The starting design is a 73-residue minibinder modelled against the lipopolysaccharide export system protein LptA of Haemophilus influenzae. Its fourth strand pairs with a strand of the target, while its helix lies across the adjoining sheet.

Target sequence: LKDDVNQPINIVSDNQSLDMEKSVVTFTDNVVITQGSIVIKANKVVITRPAEKSGKKETVEAFGTPVTFHQQLDNGKPVDGKANKVHYDLGNEFLTLTNNAELKQLDSKINGSVITYDVKKQQLKANGNGKSRVTTVLIPSQLQQAKGK

Starting sequence: SDRRVRKEIDPDGRTATVTIEEDGNVLLFIVTRLDDDGRYRVTVTYYGKDRDAIFLAIDEGREHQKEAVRHLN

The predicted pose of the binder on its target:
């Protein structure tokens, strides 16, 4: 949903998973992140505080085999993804799925080593910042052709 | 801005809740539950609109949560 990015962020984990070290908060064991209709399920979630001098933003990283992602679109249809790592850039509102990444939207499925997804616009996106690649590897089935002719 | 911190333990001694409020609105919940298997389950909910502040809010809440969890049985 369009308003998902403005919703509260909820993180649930099993048994003593909130571990504070310098610049890092870690959640372990059956971690679930929700924000509106966004659901990310992982074995481990790490929130990294930026160094004040670096200009970097806070990031949320999820790790699993696999991490799963779900969002409900404004059109009533789901987006489902999986990868071994998911990075949620809260400031730029992108998810980056890395390592055995798959994203399913409508009747299409895309696989690759890296997939970037815009959670606000609810569409595949190029990474706006440095370290990630947009990889499109499969030609999905298409039912969006114009009618007739 | 006006921040308050509350720490609550349920009557059964199994759930600790830390609440941070800012200007009368909830900013952060941390709920820790000791289940029947002796495991802790942690729920963190951040309500703040300033995304650059989520880590600092969790860091502040965690210090209070550590204290509260020591009282769970």
């Amino acid at each position: 949903l369009k308003d998902d990015v403005n919703q509260p962020i909820n993180i649930v984990s099993d048994n003593q998973s909130l571990d504070m070290e310098k610049s890092v908060v870690t959640f372990t064991d059956n971690v679930v992140i929700t924000q509106g209709s966004i659901v990310i399920k992982a074995n481990k979630v790490v929130i990294t505080r930026p160094a004040e001098k670096s200009g970097k933003k806070e990031t949320v990283e999820a790790f699993g085999t696999p991490v799963t992602f779900h969002q409900q679109l404004d059109n009533g249809k789901p987006v489902d993804g999986k990868a071994n790592k998911v990075h949620y850039d809260l400031g730029n509102e992108f998810l980056t799925l890395t390592n055995n990444a798959e994203l399913k939207q409508l009747d299409s499925k895309i696989n690759g080593s890296v997939i970037t997804y815009d959670v606000k616009k609810q569409q595949l996106k190029a990474n706006g910042n440095g370290k990630s690649r947009v990889t499109t590897v499969l030609i999905p089935s298409q039912l969006q052709q114009a009618k007739g002719k | 801005s006006d921040r308050r911190v509350r720490k609550e333990i349920d009557p059964d001694g199994r759930t600790a809740t830390v609440t941070i409020e800012e200007d009368g609105n909830v900013l952060l919940f941390i709920v820790t539950r000791l289940d029947d298997d002796g495991r802790y389950r942690v729920t963190v909910t951040y309500y703040g609109k300033d995304r650059d502040a989520i880590f600092l809010a969790i860091d502040e809440g965690r210090e209070h949560q550590k204290e509260a969890v020591r009282h769970l049985n």

Binder residues Val42, Val44 and Tyr46 form backbone hydrogen bonds with target Ser13, Ile11 and Ile9, respectively, and binder Arg41 makes a salt bridge with target Asp14. From the binder's helix, Phe55 settles into a target patch that includes Val25, Ile47 and Arg49, and Arg62 rests on target Leu18. These structures and all the effects that follow come from computational prediction rather than measurement, and real binding may differ.

The first candidate, I54L+L56D, is predicted to bind better than the start and becomes the working design. In the binder's helix, Leu54 keeps the backbone hydrogen bond to target Glu58 and adds hydrophobic contact with target Ile47. At position 56, a leucine lying against target Arg49 gives way to an aspartate that pairs with its charge. Either substitution could account for the gain.

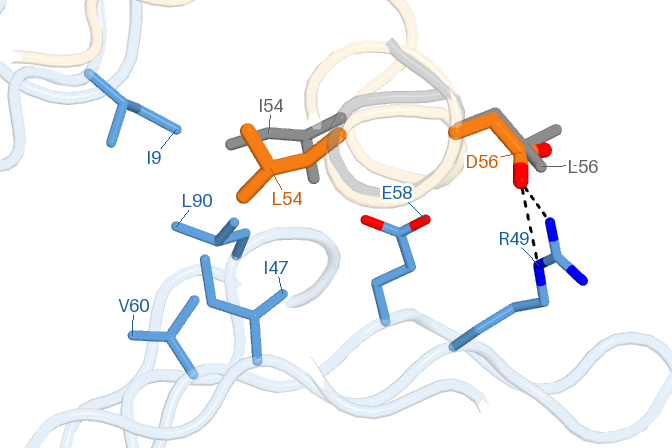
I54L+L56D near target Ile47, Arg49 and Glu58, with old side chains in gray, new ones in orange and target residues in blue. Throughout, dashed lines are the polar contacts of just the one model drawn; only those that persist from model to model count as bonds in the text.

With Y40P, in the fourth strand, predicted affinity increases, and the substitution is kept. The tyrosine only grazes target Asp14 and Asn15, and the proline only grazes Asp14, so the contacts do not explain the result. Proline may restrain the backbone in a shape suited to strand pairing.

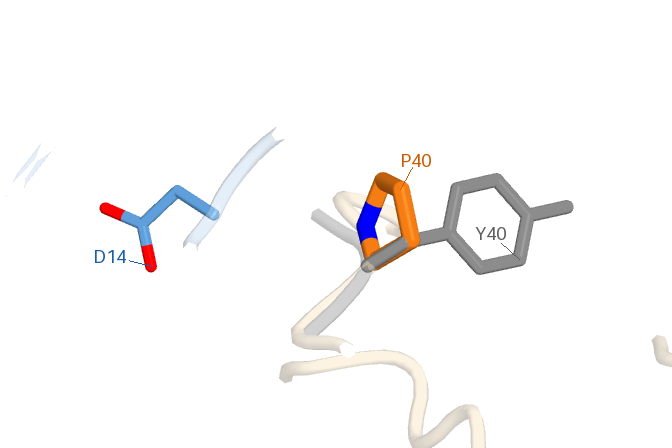
Y40P beside target Asp14.

A53R leaves predicted binding about the same and is not adopted. Whether alanine or arginine, this helix residue hardly reaches target Glu58, and the added charge forms no salt bridge with it.

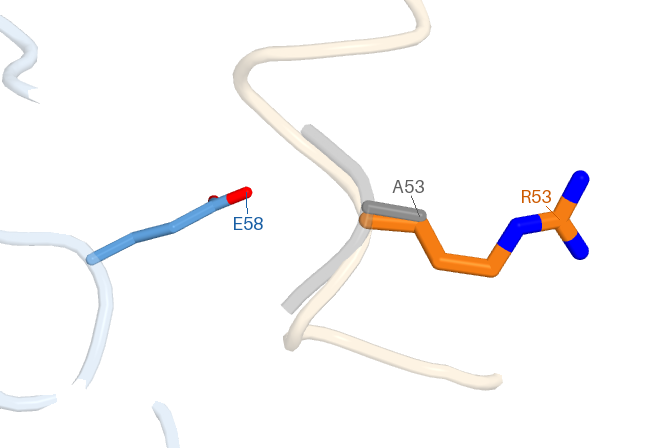
A53R beside target Glu58.

For R41K+T45N+R62H, predicted binding is far weaker, and the working design stands. The original residues supply, in order, a salt bridge to target Asp14, a hydrogen bond to target Asn10 and contact with target Leu18. The candidate cannot be placed reliably on the target, so neither its new contacts nor the substitution responsible can be identified.

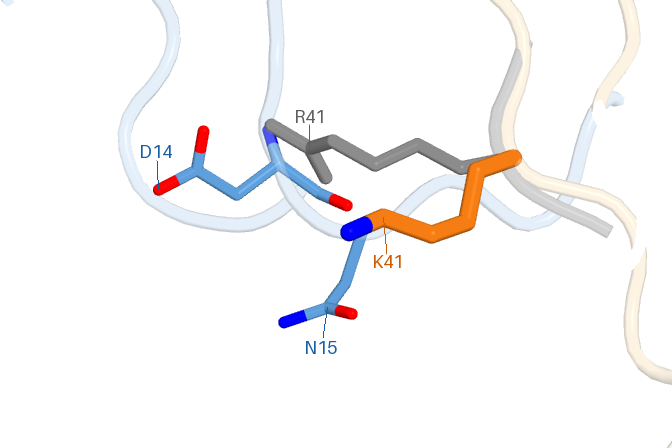
R41K near target Asp14 and Asn15, with the previous binder superimposed on the new pose.

The helix substitutions L54K+I58Y+R62N are predicted to diminish binding greatly and are set aside. In the working design these positions meet target Ile47, Val25 and Leu18, whereas the candidate has no dependable binding mode. A charge, a bulkier ring and a short polar group may together be a poor match for this aliphatic surface.

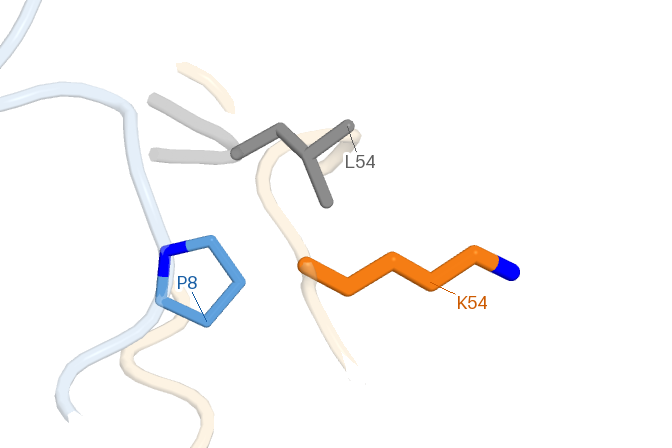
L54K with target Pro8, the previous binder overlaid on the new pose.

D52S+D56L+R62I is about level with the working design by the score and is not carried forward. Binder Ser52 gives up the aspartate's contact with target Lys57, and binder Leu56 still touches target Arg49 but cannot form the salt bridge. Position 62 trades target Leu18 for target Gln16 and Val25. Gains and losses may cancel, or each may simply be small.

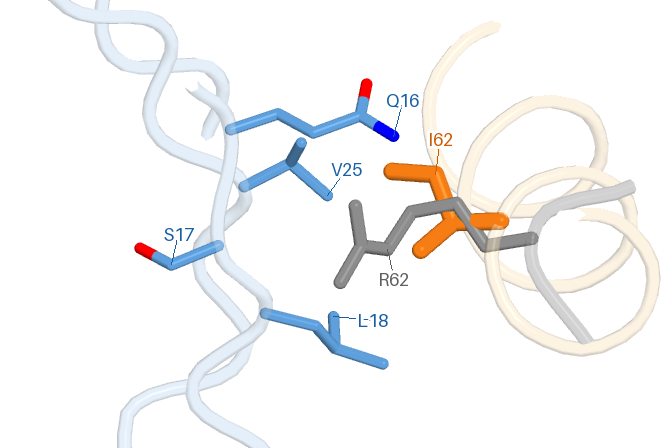
R62I among target Gln16, Ser17, Leu18 and Val25.

With Y46F+R51P+F55D, predicted affinity decreases sharply, and the candidate is dropped. Beforehand, binder Tyr46 pairs with target Ile9, binder Arg51 lies against target Ile9 and Leu90, and binder Phe55 covers the patch around target Val25. Afterwards the pose is too uncertain to interpret. Proline could distort the helix and aspartate is a poor substitute for a packed ring, but neither effect is separable from the loss of the tyrosine hydroxyl.

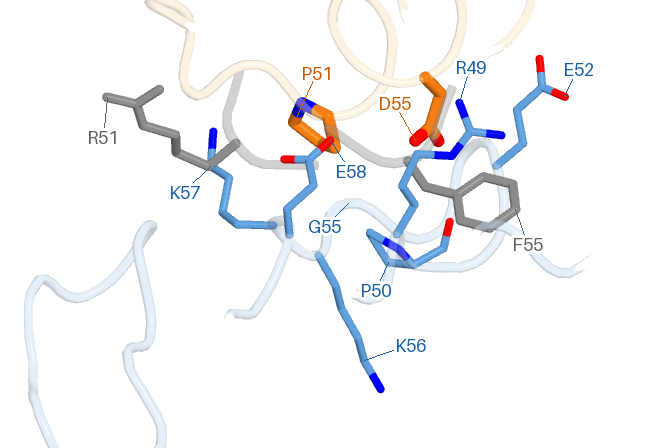
F55D and R51P with target Arg49, Lys57 and Glu58, the previous binder superimposed on the new pose.

I30N+A53R+R62Y is predicted to boost binding, and all three substitutions enter the working design. In the binder's third strand, Asn30 hydrogen-bonds to target Gln16, where isoleucine has no lasting contact. Binder Tyr62 spreads over target Gln16, Ser17 and Leu18, of which arginine meets only Leu18, suggesting that a flat ring suits this stretch of strand. Binder Arg53 remains peripheral and is neutral when tried alone, so the gain probably comes from position 30, position 62 or both.

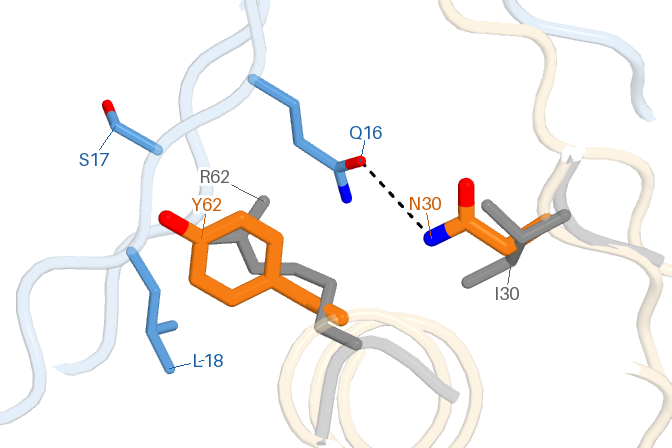
R62Y and I30N beside target Gln16, Ser17 and Leu18.

Y47V, in the loop after the fourth strand, is predicted to bind worse, so the tyrosine stays. Its ring rests against target Pro8, which the shorter valine scarcely reaches. Aromatic rings often stack favorably on proline, and losing that contact is a plausible cause.

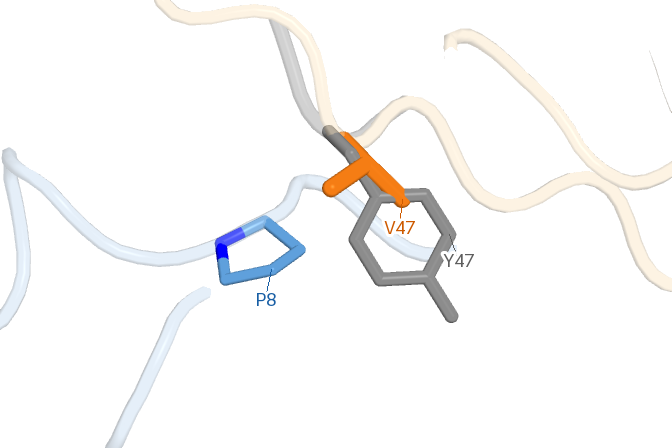
Y47V beside target Pro8.

The neighboring substitution Y46A makes predicted binding much weaker and is rejected. Binder Tyr46 bonds to target Ile9 through its backbone, which alanine could also do, yet no reliable complex emerges. The side chain may therefore support the end of the strand or the binder's own fold, a role that the interface contacts do not reveal.

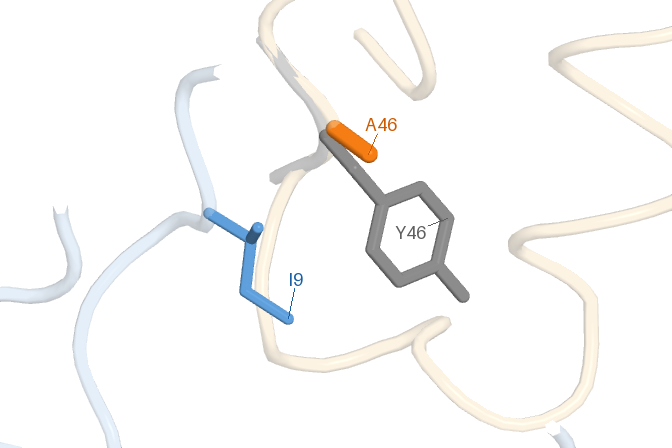
Y46A beside target Ile9.

D52S+D59A is inferior by the score and is not retained. Binder position 52 stays at the fringe of the interface, while position 59, also in the helix, moves from target Leu18 to Met20. Binder Arg41 also stops packing along target Val12, Ser13 and Asp14, although new contacts appear nearby. This rearrangement may be the cost, but neither substitution is tested alone.

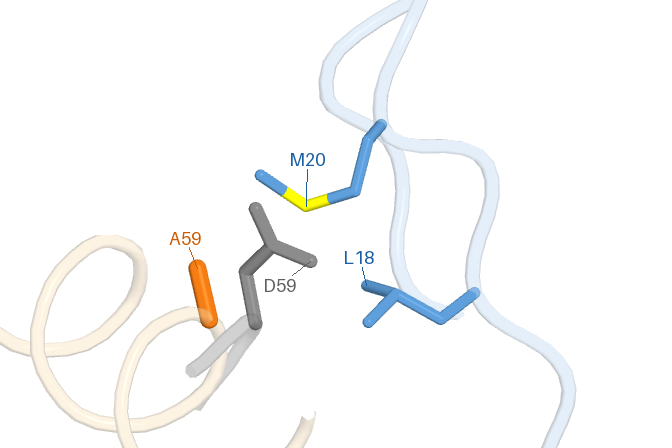
D59A near target Leu18 and Met20.

Predicted affinity with D59E decreases, and the aspartate is kept. The longer glutamate leaves target Leu18 for Met20 and gains a salt bridge with target Arg49, but binder Arg41 loses its own bridge to target Asp14. Both replacements of binder Asp59 thus coincide with altered Arg41 contacts, suggesting that this helix position influences how the strand sits.

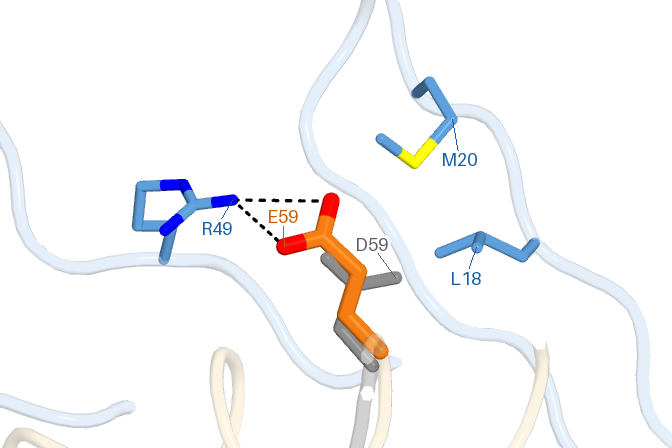
D59E with target Leu18, Met20 and Arg49.

D52S+E63A makes no appreciable difference to predicted binding, and the working design is unchanged. Binder Ser52 lies more closely against target Lys57 than the aspartate does, while binder Ala63 loses the glutamate's glancing contact with target Leu18 and Met20. Neither acidic side chain appears to contribute much.

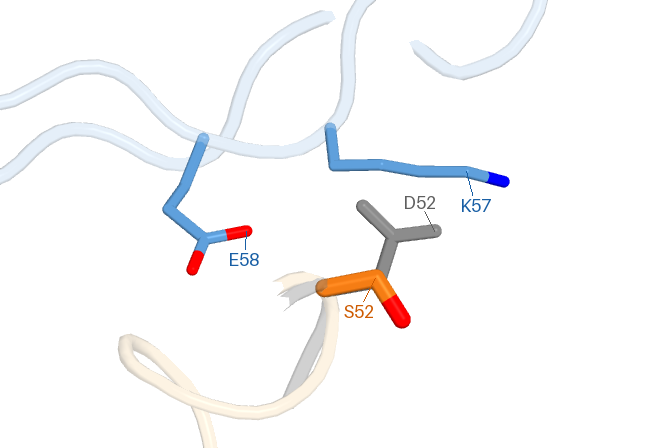
D52S near target Lys57 and Glu58.

The pair Y46F+Y47L is predicted to bind far worse and is discarded. The two tyrosines provide backbone pairing with target Ile9 and contact with target Pro8, and without them the binder's placement is uncertain. Both positions are sensitive to single substitutions, so either or both may contribute.

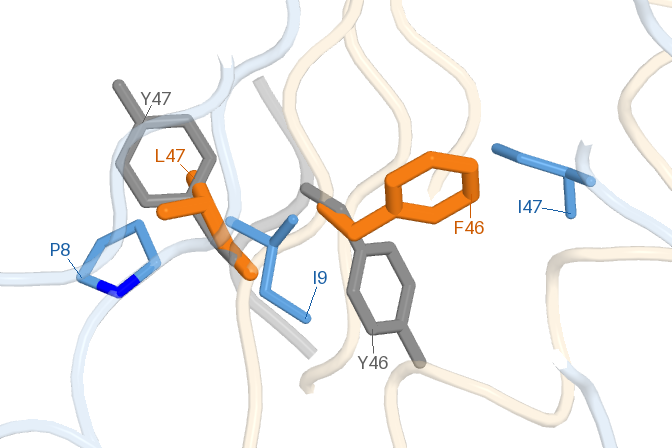
Y46F+Y47L with target Pro8, Ile9 and Ile47.

With Y62F, predicted affinity is essentially unchanged, and tyrosine remains in the working design. Phenylalanine covers the same target residues, Gln16, Ser17 and Leu18. This implies that the ring supplies the useful contact and that the hydroxyl is dispensable here.

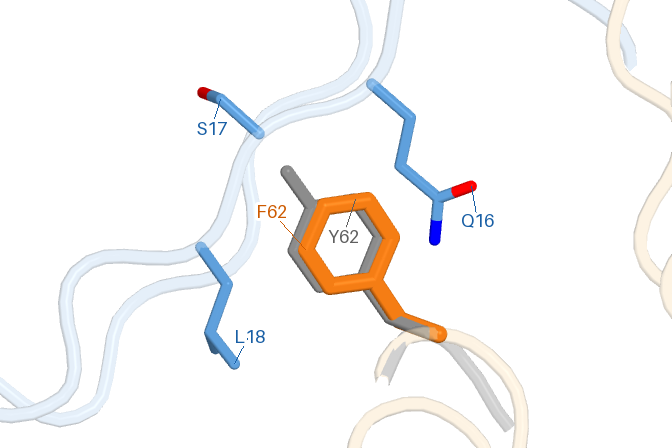
Y62F against target Gln16, Ser17 and Leu18.

N30L+R51K is predicted to bind about as well as the working design and is not taken up. Binder Leu30 forfeits the hydrogen bond to target Gln16. Binder Lys51 loses arginine's bonds to the backbone of target Val5 and Gln7 but still lies against target Ile9 and Leu90. These hydrogen bonds seem expendable, although new contacts with target Lys22, including a salt bridge from binder Glu63, may compensate.

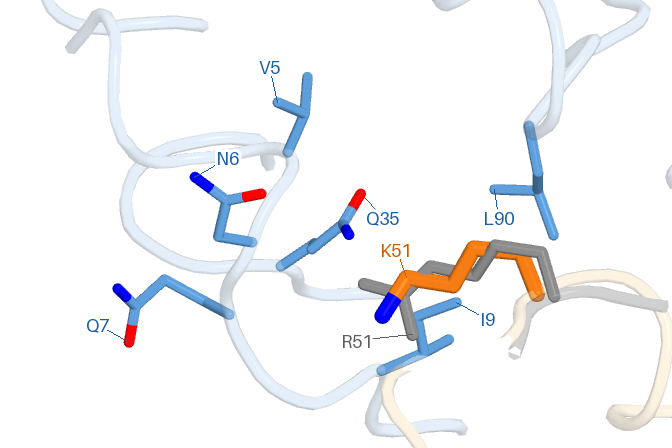
R51K among target Val5, Gln7, Ile9 and Leu90.

D56R+Y62F is predicted to diminish binding and is not kept. The ring at binder position 62 retains its contacts, whereas binder Arg56 replaces the salt bridge to target Arg49 with two positive charges close together. Because Y62F alone is neutral, the charge reversal is the likely cause.

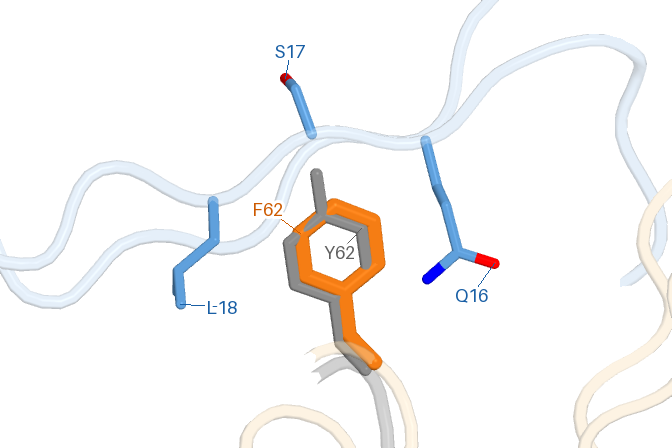
Y62F alongside target Gln16, Ser17 and Leu18.

For Y46F+Y62F, predicted binding is far weaker, and both tyrosines stay. Binder Phe46 keeps the backbone bond to target Ile9, but binder Phe62 shifts from target Ser17 and Leu18 to Val25 and Phe27. Binder Arg41 also loses contacts, and binder Asp56 approaches the like charge of target Glu58. Since Y62F is tolerated alone, the result points to the hydroxyl of binder Tyr46, although the contacts show no target partner for it.

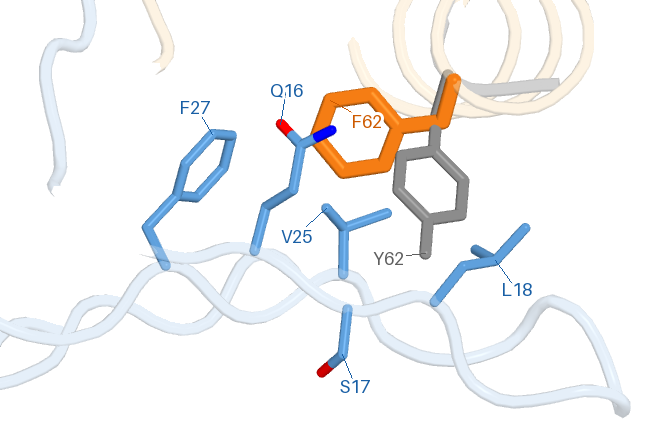
Y62F with target Gln16, Ser17, Leu18, Val25 and Phe27.

The best design of the series carries I30N+Y40P+A53R+I54L+L56D+R62Y. It is predicted to bind far better than the start, and its interface is modelled with confidence.

Final sequence: SDRRVRKEIDPDGRTATVTIEEDGNVLLFNVTRLDDDGRPRVTVTYYGKDRDRLFDAIDEGYEHQKEAVRHLN

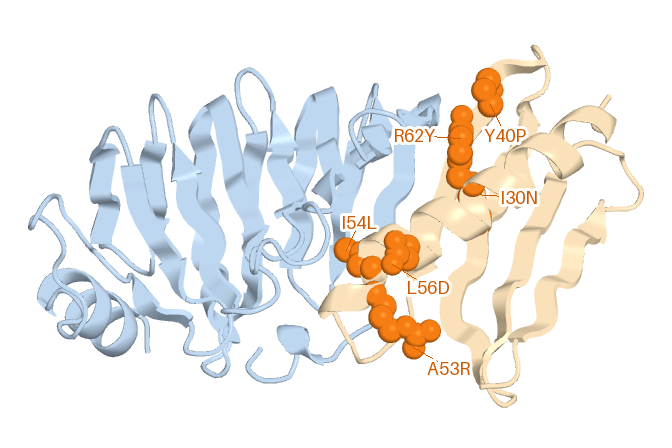
The final complex, with the target in pale blue, the binder in pale orange and side chains that differ from the start as orange spheres.

Taken together, the predictions favor a binder that pairs a strand with target Ile9 to Ser13 and covers the neighboring sheet with a helix. The clearest side-chain preferences are tyrosine at binder position 46, where every candidate with alanine or phenylalanine fares far worse, and tyrosine rather than an aliphatic residue at 47, against target Pro8. At the other end of the binder's strand, proline is favored at 40, next to the Arg41 that engages target Asp14.

On the binder's helix, the favored arrangement sets hydrophobic Leu54, Phe55 and Ile58 toward the target surface around Val25 and Ile47, although these positions are varied only in combination. It also has a ring at 62, tyrosine or phenylalanine, over target Gln16 to Leu18, aspartate at 59, and aspartate at 56 opposite target Arg49, where leucine is tolerated in one combination. Binder positions 30, 52, 53 and 63 appear more permissive, and 51 accepts lysine alongside N30L. The predictions argue against a positive charge facing target Arg49, against lengthening binder Asp59 even for a new salt bridge and, more tentatively, against proline at binder position 51 or charged residues on the helix's hydrophobic face.